The target was a Clostridia protein containing a colicin E3-like ribonuclease domain, and the sequence used may represent just one domain of it. The site lay mostly in loops, with a short helical stretch, and mixed hydrophobic side chains with acidic and basic ones. The binder was a nanobody, numbered here sequentially along its chain.

Target sequence: MRLKIRRNKHLIPYSPPSFLEDCFILSKRIEGKKTWKSRDGKRLYQWDSQHGDVEIYSAKNGVHLGSADKITGRTIKPAVKGRKLSDV

Starting nanobody: QVKLQESGGGLVQPGESLTLSCAVSVRDGVPGQMGWYRQAPGKQREMVASINRRGRTLYLDSVKGRFTVSRDNTKNTVKLQMNSLKPEDTAIYYCNAHVMYEGDFEFYWGQGTQVTVSS

A model of the two together, with the target as the first chain:
Amino acid sequence: MRLKIRRNKHLIPYSPPSFLEDCFILSKRIEGKKTWKSRDGKRLYQWDSQHGDVEIYSAKNGVHLGSADKITGRTIKPAVKGRKLSDV
Amino acid sequence: QVKLQESGGGLVQPGESLTLSCAVSVRDGVPGQMGWYRQAPGKQREMVASINRRGRTLYLDSVKGRFTVSRDNTKNTVKLQMNSLKPEDTAIYYCNAHVMYEGDFEFYWGQGTQVTVSS
């Protein structure tokens, strides 16, 4: 199915199935985005609509820890130096 | 329209137990994650316990082993069993529910129920 062209890029919406279904959704948005917390409470996740994967951040300080596969939750991309969520 | 009706708060002695209950009424949308937050005077509201649609639970560290959250998906009810209560558990407790609508969700809050543990 061809999506209607948007200015500059095409986005991949989040959809199940995903390891995020076992996680916990925060009752606030961080940097305007829906955010999940891991089962052990140590990680935050946000959907990356540009690449169709899940960004991983530390729940303690918001530091980027890499990207996870949507289905399995395994890390598939390394941390990007200097990338961080504020207001965690 | 979404309505959250809390019950079960009260005044208790240290070491006693209370059960909070919240009935979640939904006209449209699908109930998802539910849980309990609390707010003590002069403090920010904090997550106490959450339970998702698959039954996974997450607890505030200071209540682990004492509090148990559960849900009844047939009645859309979430409960919080609070055992071994301490004066530091004194707060207004709020039911929280996420209701999913076509591709997104909204959060809803109850009006709160007071829990007071005498010091």
């Amino acid at each position: 199915m061809r999506l209607k062209i948007r200015r500059n890029k095409h986005l991949i919406p989040y959809s199940p199935p995903s390891f995020l279904e076992d996680c916990f959704i925060l009752s606030k948005r961080i940097e305007g985005k829906k955010t999940w917390k891991s089962r052990d409470g140590k990680r935050l996740y946000q959907w990356d609509s540009q690449h169709g994967d899940v960004e991983i951040y530390s729940a303690k300080n918001g530091v980027h820890l890499g990207s996870a596969d949507k289905i399995t939750g395994r890390t598939i991309k390394p941390a990007v130096k200097g990338r961080k969520l504020s207001d965690v | 329209q979404v309505k959250l009706q809390e019950s079960g708060g009260g005044l208790v002695q240290p070491g006693e137990s209370l059960t909070l209950s919240c009935a979640v009424s939904v006209r449209d949308g699908v109930p998802g994650q539910m849980g309990w937050y609390r707010q003590a005077p002069g403090k920010q509201r904090e997550m106490v316990a959450s339970i998702n649609r698959r039954g996974r639970t997450l607890y505030l560290d200071s209540v682990k082993g004492r509090f148990t959250v559960s849900r009844d998906n047939t009645k859309n009810t979430v409960k919080l069993q609070m055992n071994s209560l301490k004066p530091e558990d004194t707060a207004i407790y709020y039911c929280n529910a996420h209701v999913m609508y076509e591709g997104d969700f909204e959060f809803y809050w109850g009006q709160g129920t007071q829990v007071t543990v005498s010091s």

Every structure and every effect on binding described here came from computation, and none was measured at the bench.

## Trial 1: Q33E

We began in CDR1 with Q33E, which was predicted to be very harmful. The glutamine had rested against target F24 and I25 and hydrogen-bonded to the I25 backbone. Glutamate left no reliable pose to inspect, but it lacks the amide's hydrogen-bond donor and would put a charge beside hydrophobic residues.

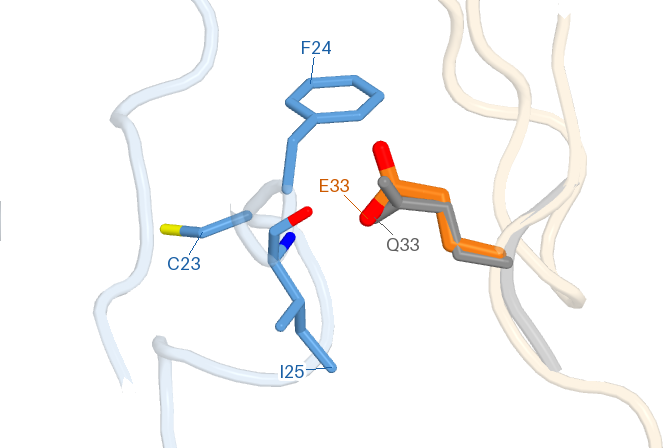
Q33E laid onto the earlier pose near target C23, F24 and I25, with the old side chain gray, the new one orange and the target blue. Dashes in these pictures mark polar contacts in a single prediction; the description keeps to bonds found in a majority of the models.

## Trial 2: H98V

In CDR3, H98V was computed to be favorable and gave us a new working design. Histidine had touched target I25 and hydrogen-bonded to target S27, whereas valine only grazed I25. Binder N96 also lost its bond to S27, while binder F107 traded target K28 for I25 and L26. The smaller residue may have let F107 settle onto that hydrophobic surface.

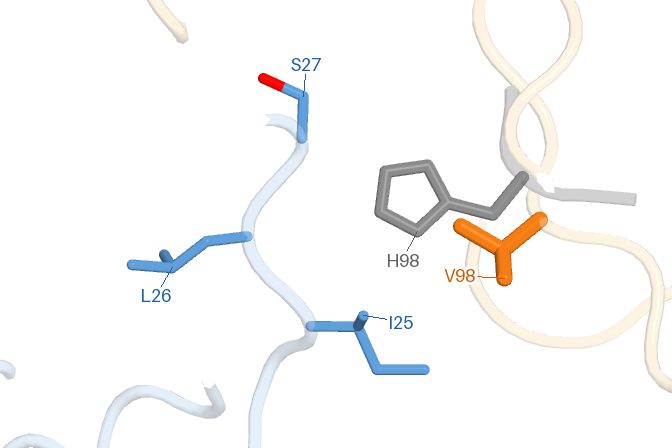
H98V beside target I25, L26 and S27.

## Trial 3: R53K

The CDR2 change R53K was predicted to be harmless, though no help. Arginine's salt bridge to target E21 disappeared, and lysine found no lasting partner, suggesting that this bridge contributed little. We kept arginine.

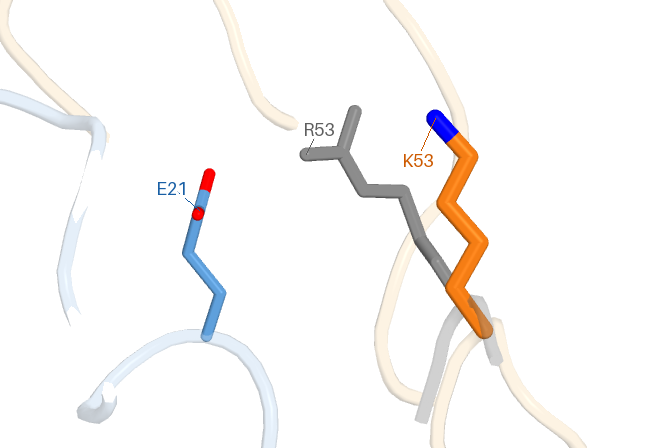
R53K near target E21.

## Trial 4: D104V

Back in CDR3, D104V was predicted to destabilize the complex. Aspartate had formed a salt bridge with target K34, which valine cannot do. The variant's placement was uncertain, so the lost charge pair was only a plausible explanation.

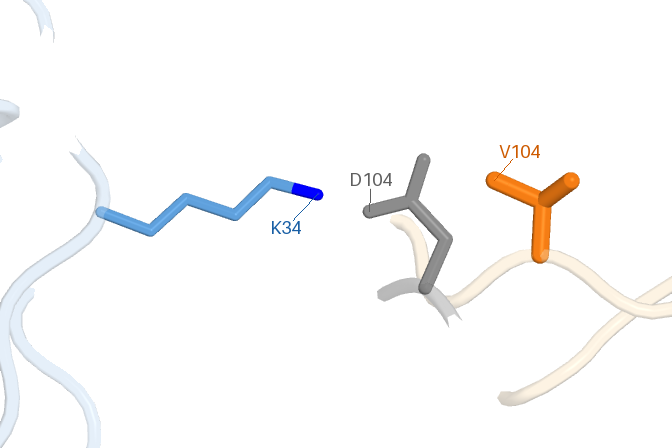
D104V laid onto the earlier pose near target K34.

## Trial 5: R56Y

Next came R56Y in CDR2, computed to be strongly favorable. Arginine had made a salt bridge with target D22, but it also lay against the similarly charged target R39. Tyrosine packed against both, probably relieving the repulsion while offering a broad, flat surface. It joined V98 in the working design.

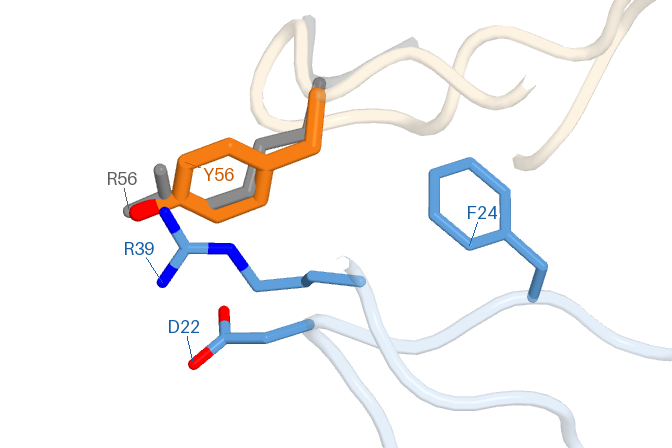
R56Y among target D22, F24 and R39.

## Trial 6: L58I

Nearby, L58I made no appreciable difference to predicted stability. Isoleucine met target F24 and K37 just as leucine had, although binder S50 lost touch with F24. Either branching pattern seemed to fit, and leucine stayed.

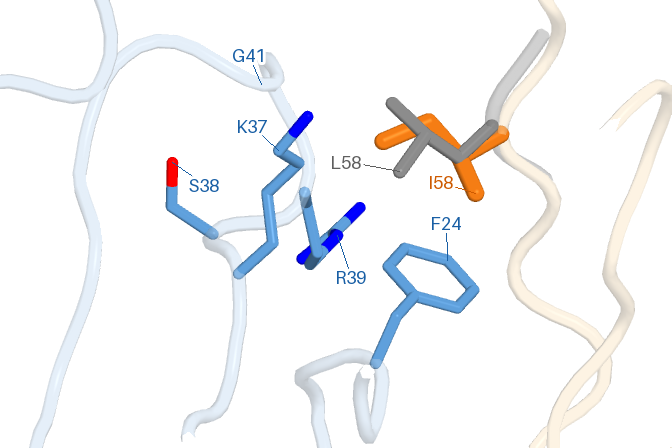
L58I with target F24, K37, S38, R39 and G41.

## Trial 7: R54K

Also in CDR2, R54K was computed to be neutral. Lysine reproduced arginine's packing and salt bridge with target D22, so a long, positive side chain of either kind appeared sufficient. Arginine remained.

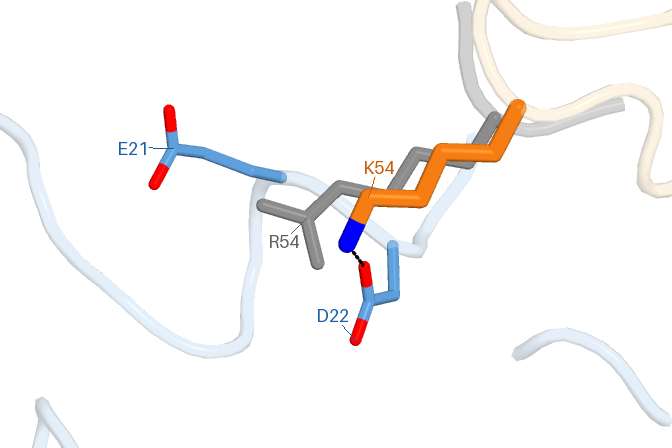
R54K beside target E21 and D22.

## Trial 8: Q33M

Q33M was predicted to destabilize the complex severely. Methionine preserved the packing on target F24 and I25 but could not hydrogen-bond to the I25 backbone. Binder S50 and L58 lost contacts too, and new hydrogen bonds from binder Y37 and F105 did not compensate. Together with the glutamate result, this pointed to glutamine's hydrogen-bond donor as the important feature.

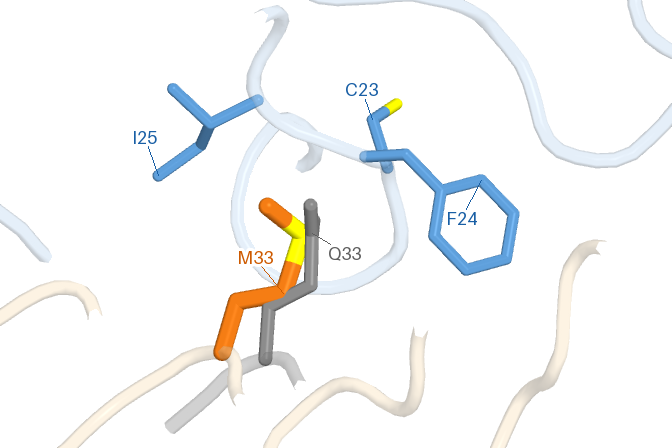
Q33M beside target C23, F24 and I25.

## Trial 9: Q33E and G103Y

Pairing Q33E with G103Y in CDR3 was computed to be highly unfavorable. Glutamine's bond to the target I25 backbone had been present before, and the glycine had only brushed target Y14. Afterward there was no trustworthy pose. Since Q33E had done similar damage alone, we learned little about the tyrosine.

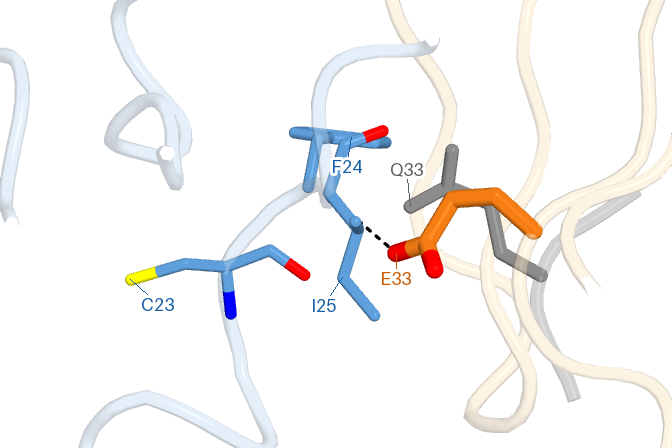
Q33E with target C23, F24 and I25.

## Trial 10: M100L

For M100L in CDR3, the prediction was a harmless change with no gain. Methionine had made only glancing contact with target I25, and leucine made none consistently. With little apparently at stake, the working design stood.

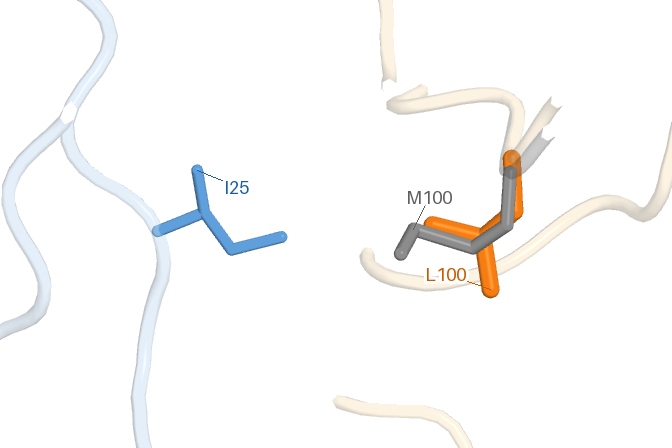
M100L near target I25.

## Trial 11: Y56E and L58I

Together, Y56E and L58I were predicted to be very harmful. Glutamate replaced tyrosine's packing on target D22 and R39 with a salt bridge to R39, and binder R54 now sat close to that same positive residue. Isoleucine held target F24 but lost K37. As L58I alone had been neutral, glutamate was the likelier cause, perhaps because it gave up the ring and brought negative charge near D22.

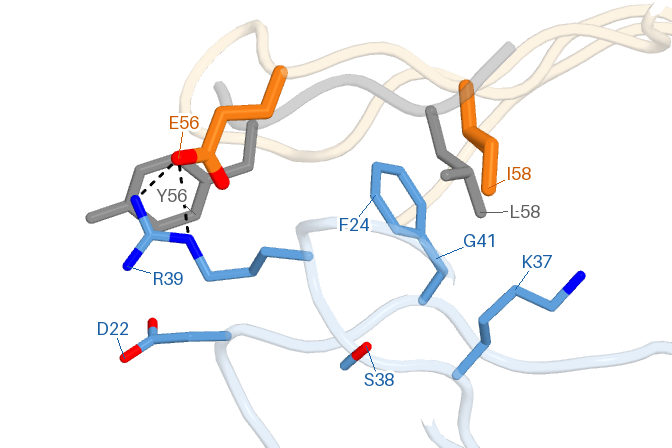
Y56E and L58I with target D22, F24, K37, S38, R39 and G41.

## Trial 12: D104E and F105M

In CDR3, D104E with F105M left the computed stability about where it was, and neither was kept. Glutamate maintained the salt bridge to target K34. Methionine retained phenylalanine's contacts with target I25 and W36 while losing K34. The pair seemed to conserve enough of the original chemistry.

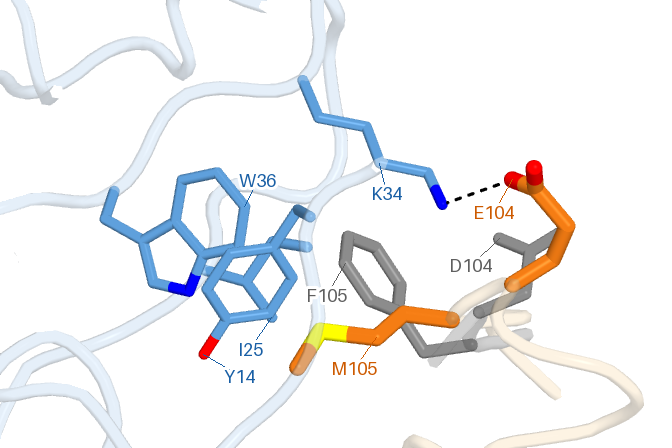
D104E and F105M with target Y14, I25, K34 and W36.

## Trial 13: Y56M

Y56M was computed to be unfavorable. Methionine still lay against target D22 and R39, but binder N52 lost its hydrogen bond to the D22 backbone, while the backbone of binder F105 gained one to target K34. Being uncharged was apparently not enough at position 56, and tyrosine's rigid ring may have fitted better.

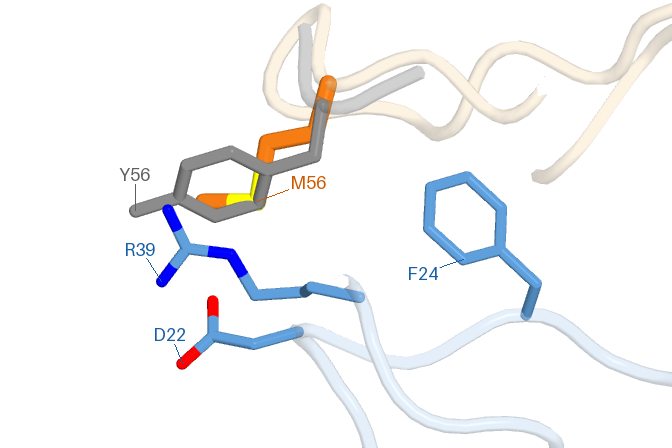
Y56M among target D22, F24 and R39.

## Trial 14: F105T

F105T was predicted to be harmless but offered no advantage. Phenylalanine had packed against target I25, K34 and W36. Threonine kept I25, gave up W36 and hydrogen-bonded to K34, possibly balancing lost packing with a polar contact. We retained phenylalanine.

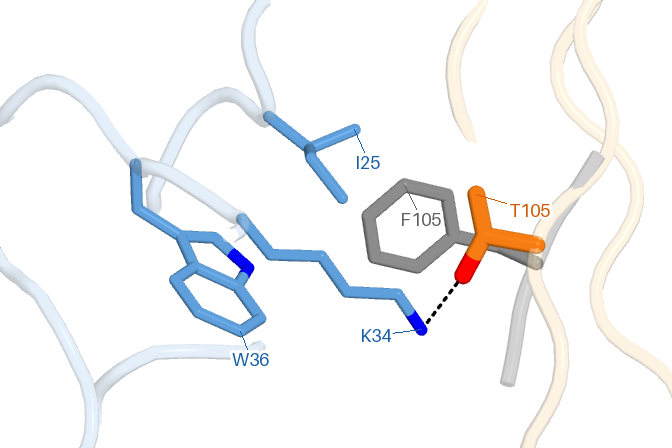
F105T with target I25, K34 and W36.

## Trial 15: L58M and D104E

The combination of L58M and D104E was predicted to stabilize the complex, and both entered the working design. Methionine kept leucine's contacts with target F24 and K37. Glutamate, longer than aspartate, bridged to target R29 as well as K34. Binder M100 also reached target P16, and binder F105 exchanged target K34 for Y14. The extra salt bridge may have helped, but neither change was tried alone, and D104E had brought no gain alongside F105M.

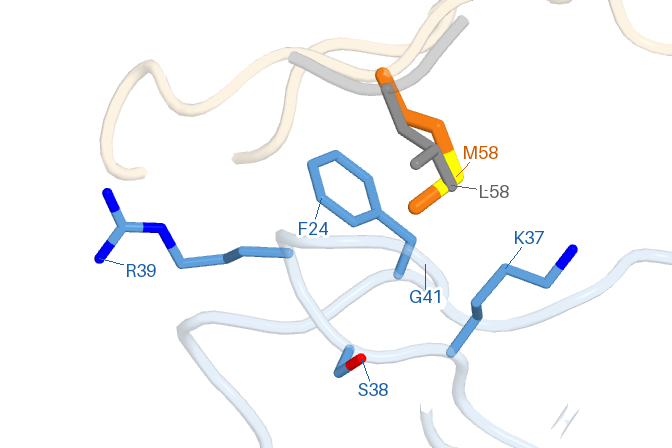
L58M with target F24, K37, S38, R39 and G41.

## Trial 16: N52R and R54Q

In CDR2, N52R with R54Q was predicted to be harmful. At 52, arginine kept the contacts with target C23 and F24 but moved a backbone hydrogen bond from target D22 to E21. At 54, glutamine replaced packing and salt bridges to E21 and D22 with a hydrogen bond to the E21 backbone. The recent contacts with target P16 and Y14 vanished too. Losing the charge pairs was a reasonable suspect, though the two changes could not be separated.

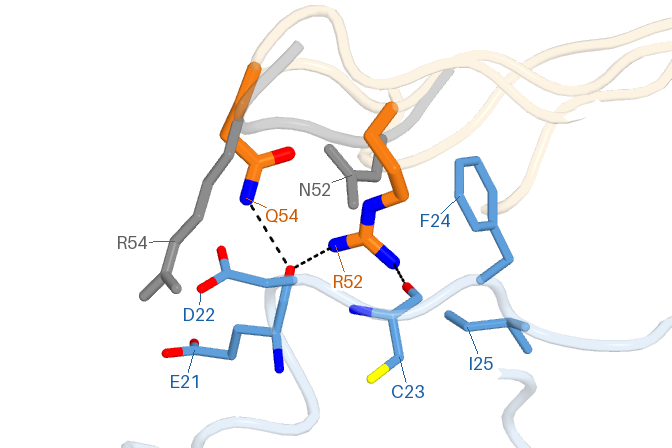
N52R and R54Q with target E21, D22, C23, F24 and I25.

## The resulting design

The best design overall carried R56Y, L58M, H98V and D104E. Its interface was confidently modelled, and it was predicted to bind far better than the starting nanobody.

Final nanobody: QVKLQESGGGLVQPGESLTLSCAVSVRDGVPGQMGWYRQAPGKQREMVASINRRGYTMYLDSVKGRFTVSRDNTKNTVKLQMNSLKPEDTAIYYCNAVVMYEGEFEFYWGQGTQVTVSS

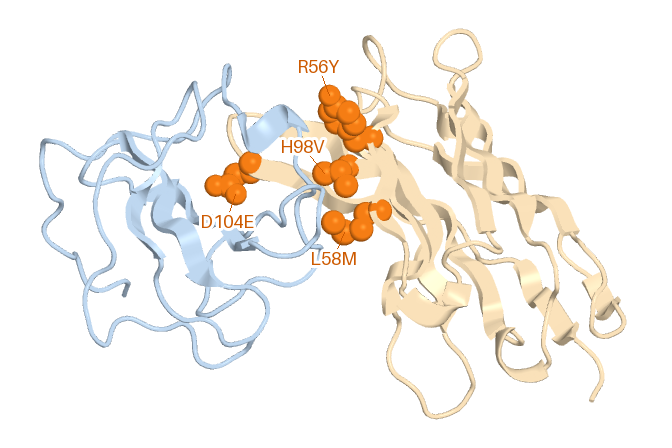
The final complex, with the target pale blue, the binder pale orange and the side chains that differ from the start as orange spheres.

## What this target wanted

The predictions favored a binder that covered target F24 and I25 while satisfying the backbone around them. That meant glutamine at binder position 33, bonded to the I25 backbone, with binder N52 holding the backbone of target D22 and C23. A hydrophobic residue at binder 58 rested on F24, and a small valine at 98 suited a model in which binder F107 lay along target I25 to S27.

Around that center, they favored tyrosine at binder 56, against target D22 and R39. Arginine or lysine at binder 54 suited the target's acidic helical patch, and an acid at binder 104 suited target K34, with glutamate able to reach R29 too. Binder positions 53, 100 and 105 tolerated the substitutions tried.

What they argued against was losing the amide at binder 33, stripping the charge from 104, or putting a charge of either sign at 56, where the target presented an acid and a base side by side.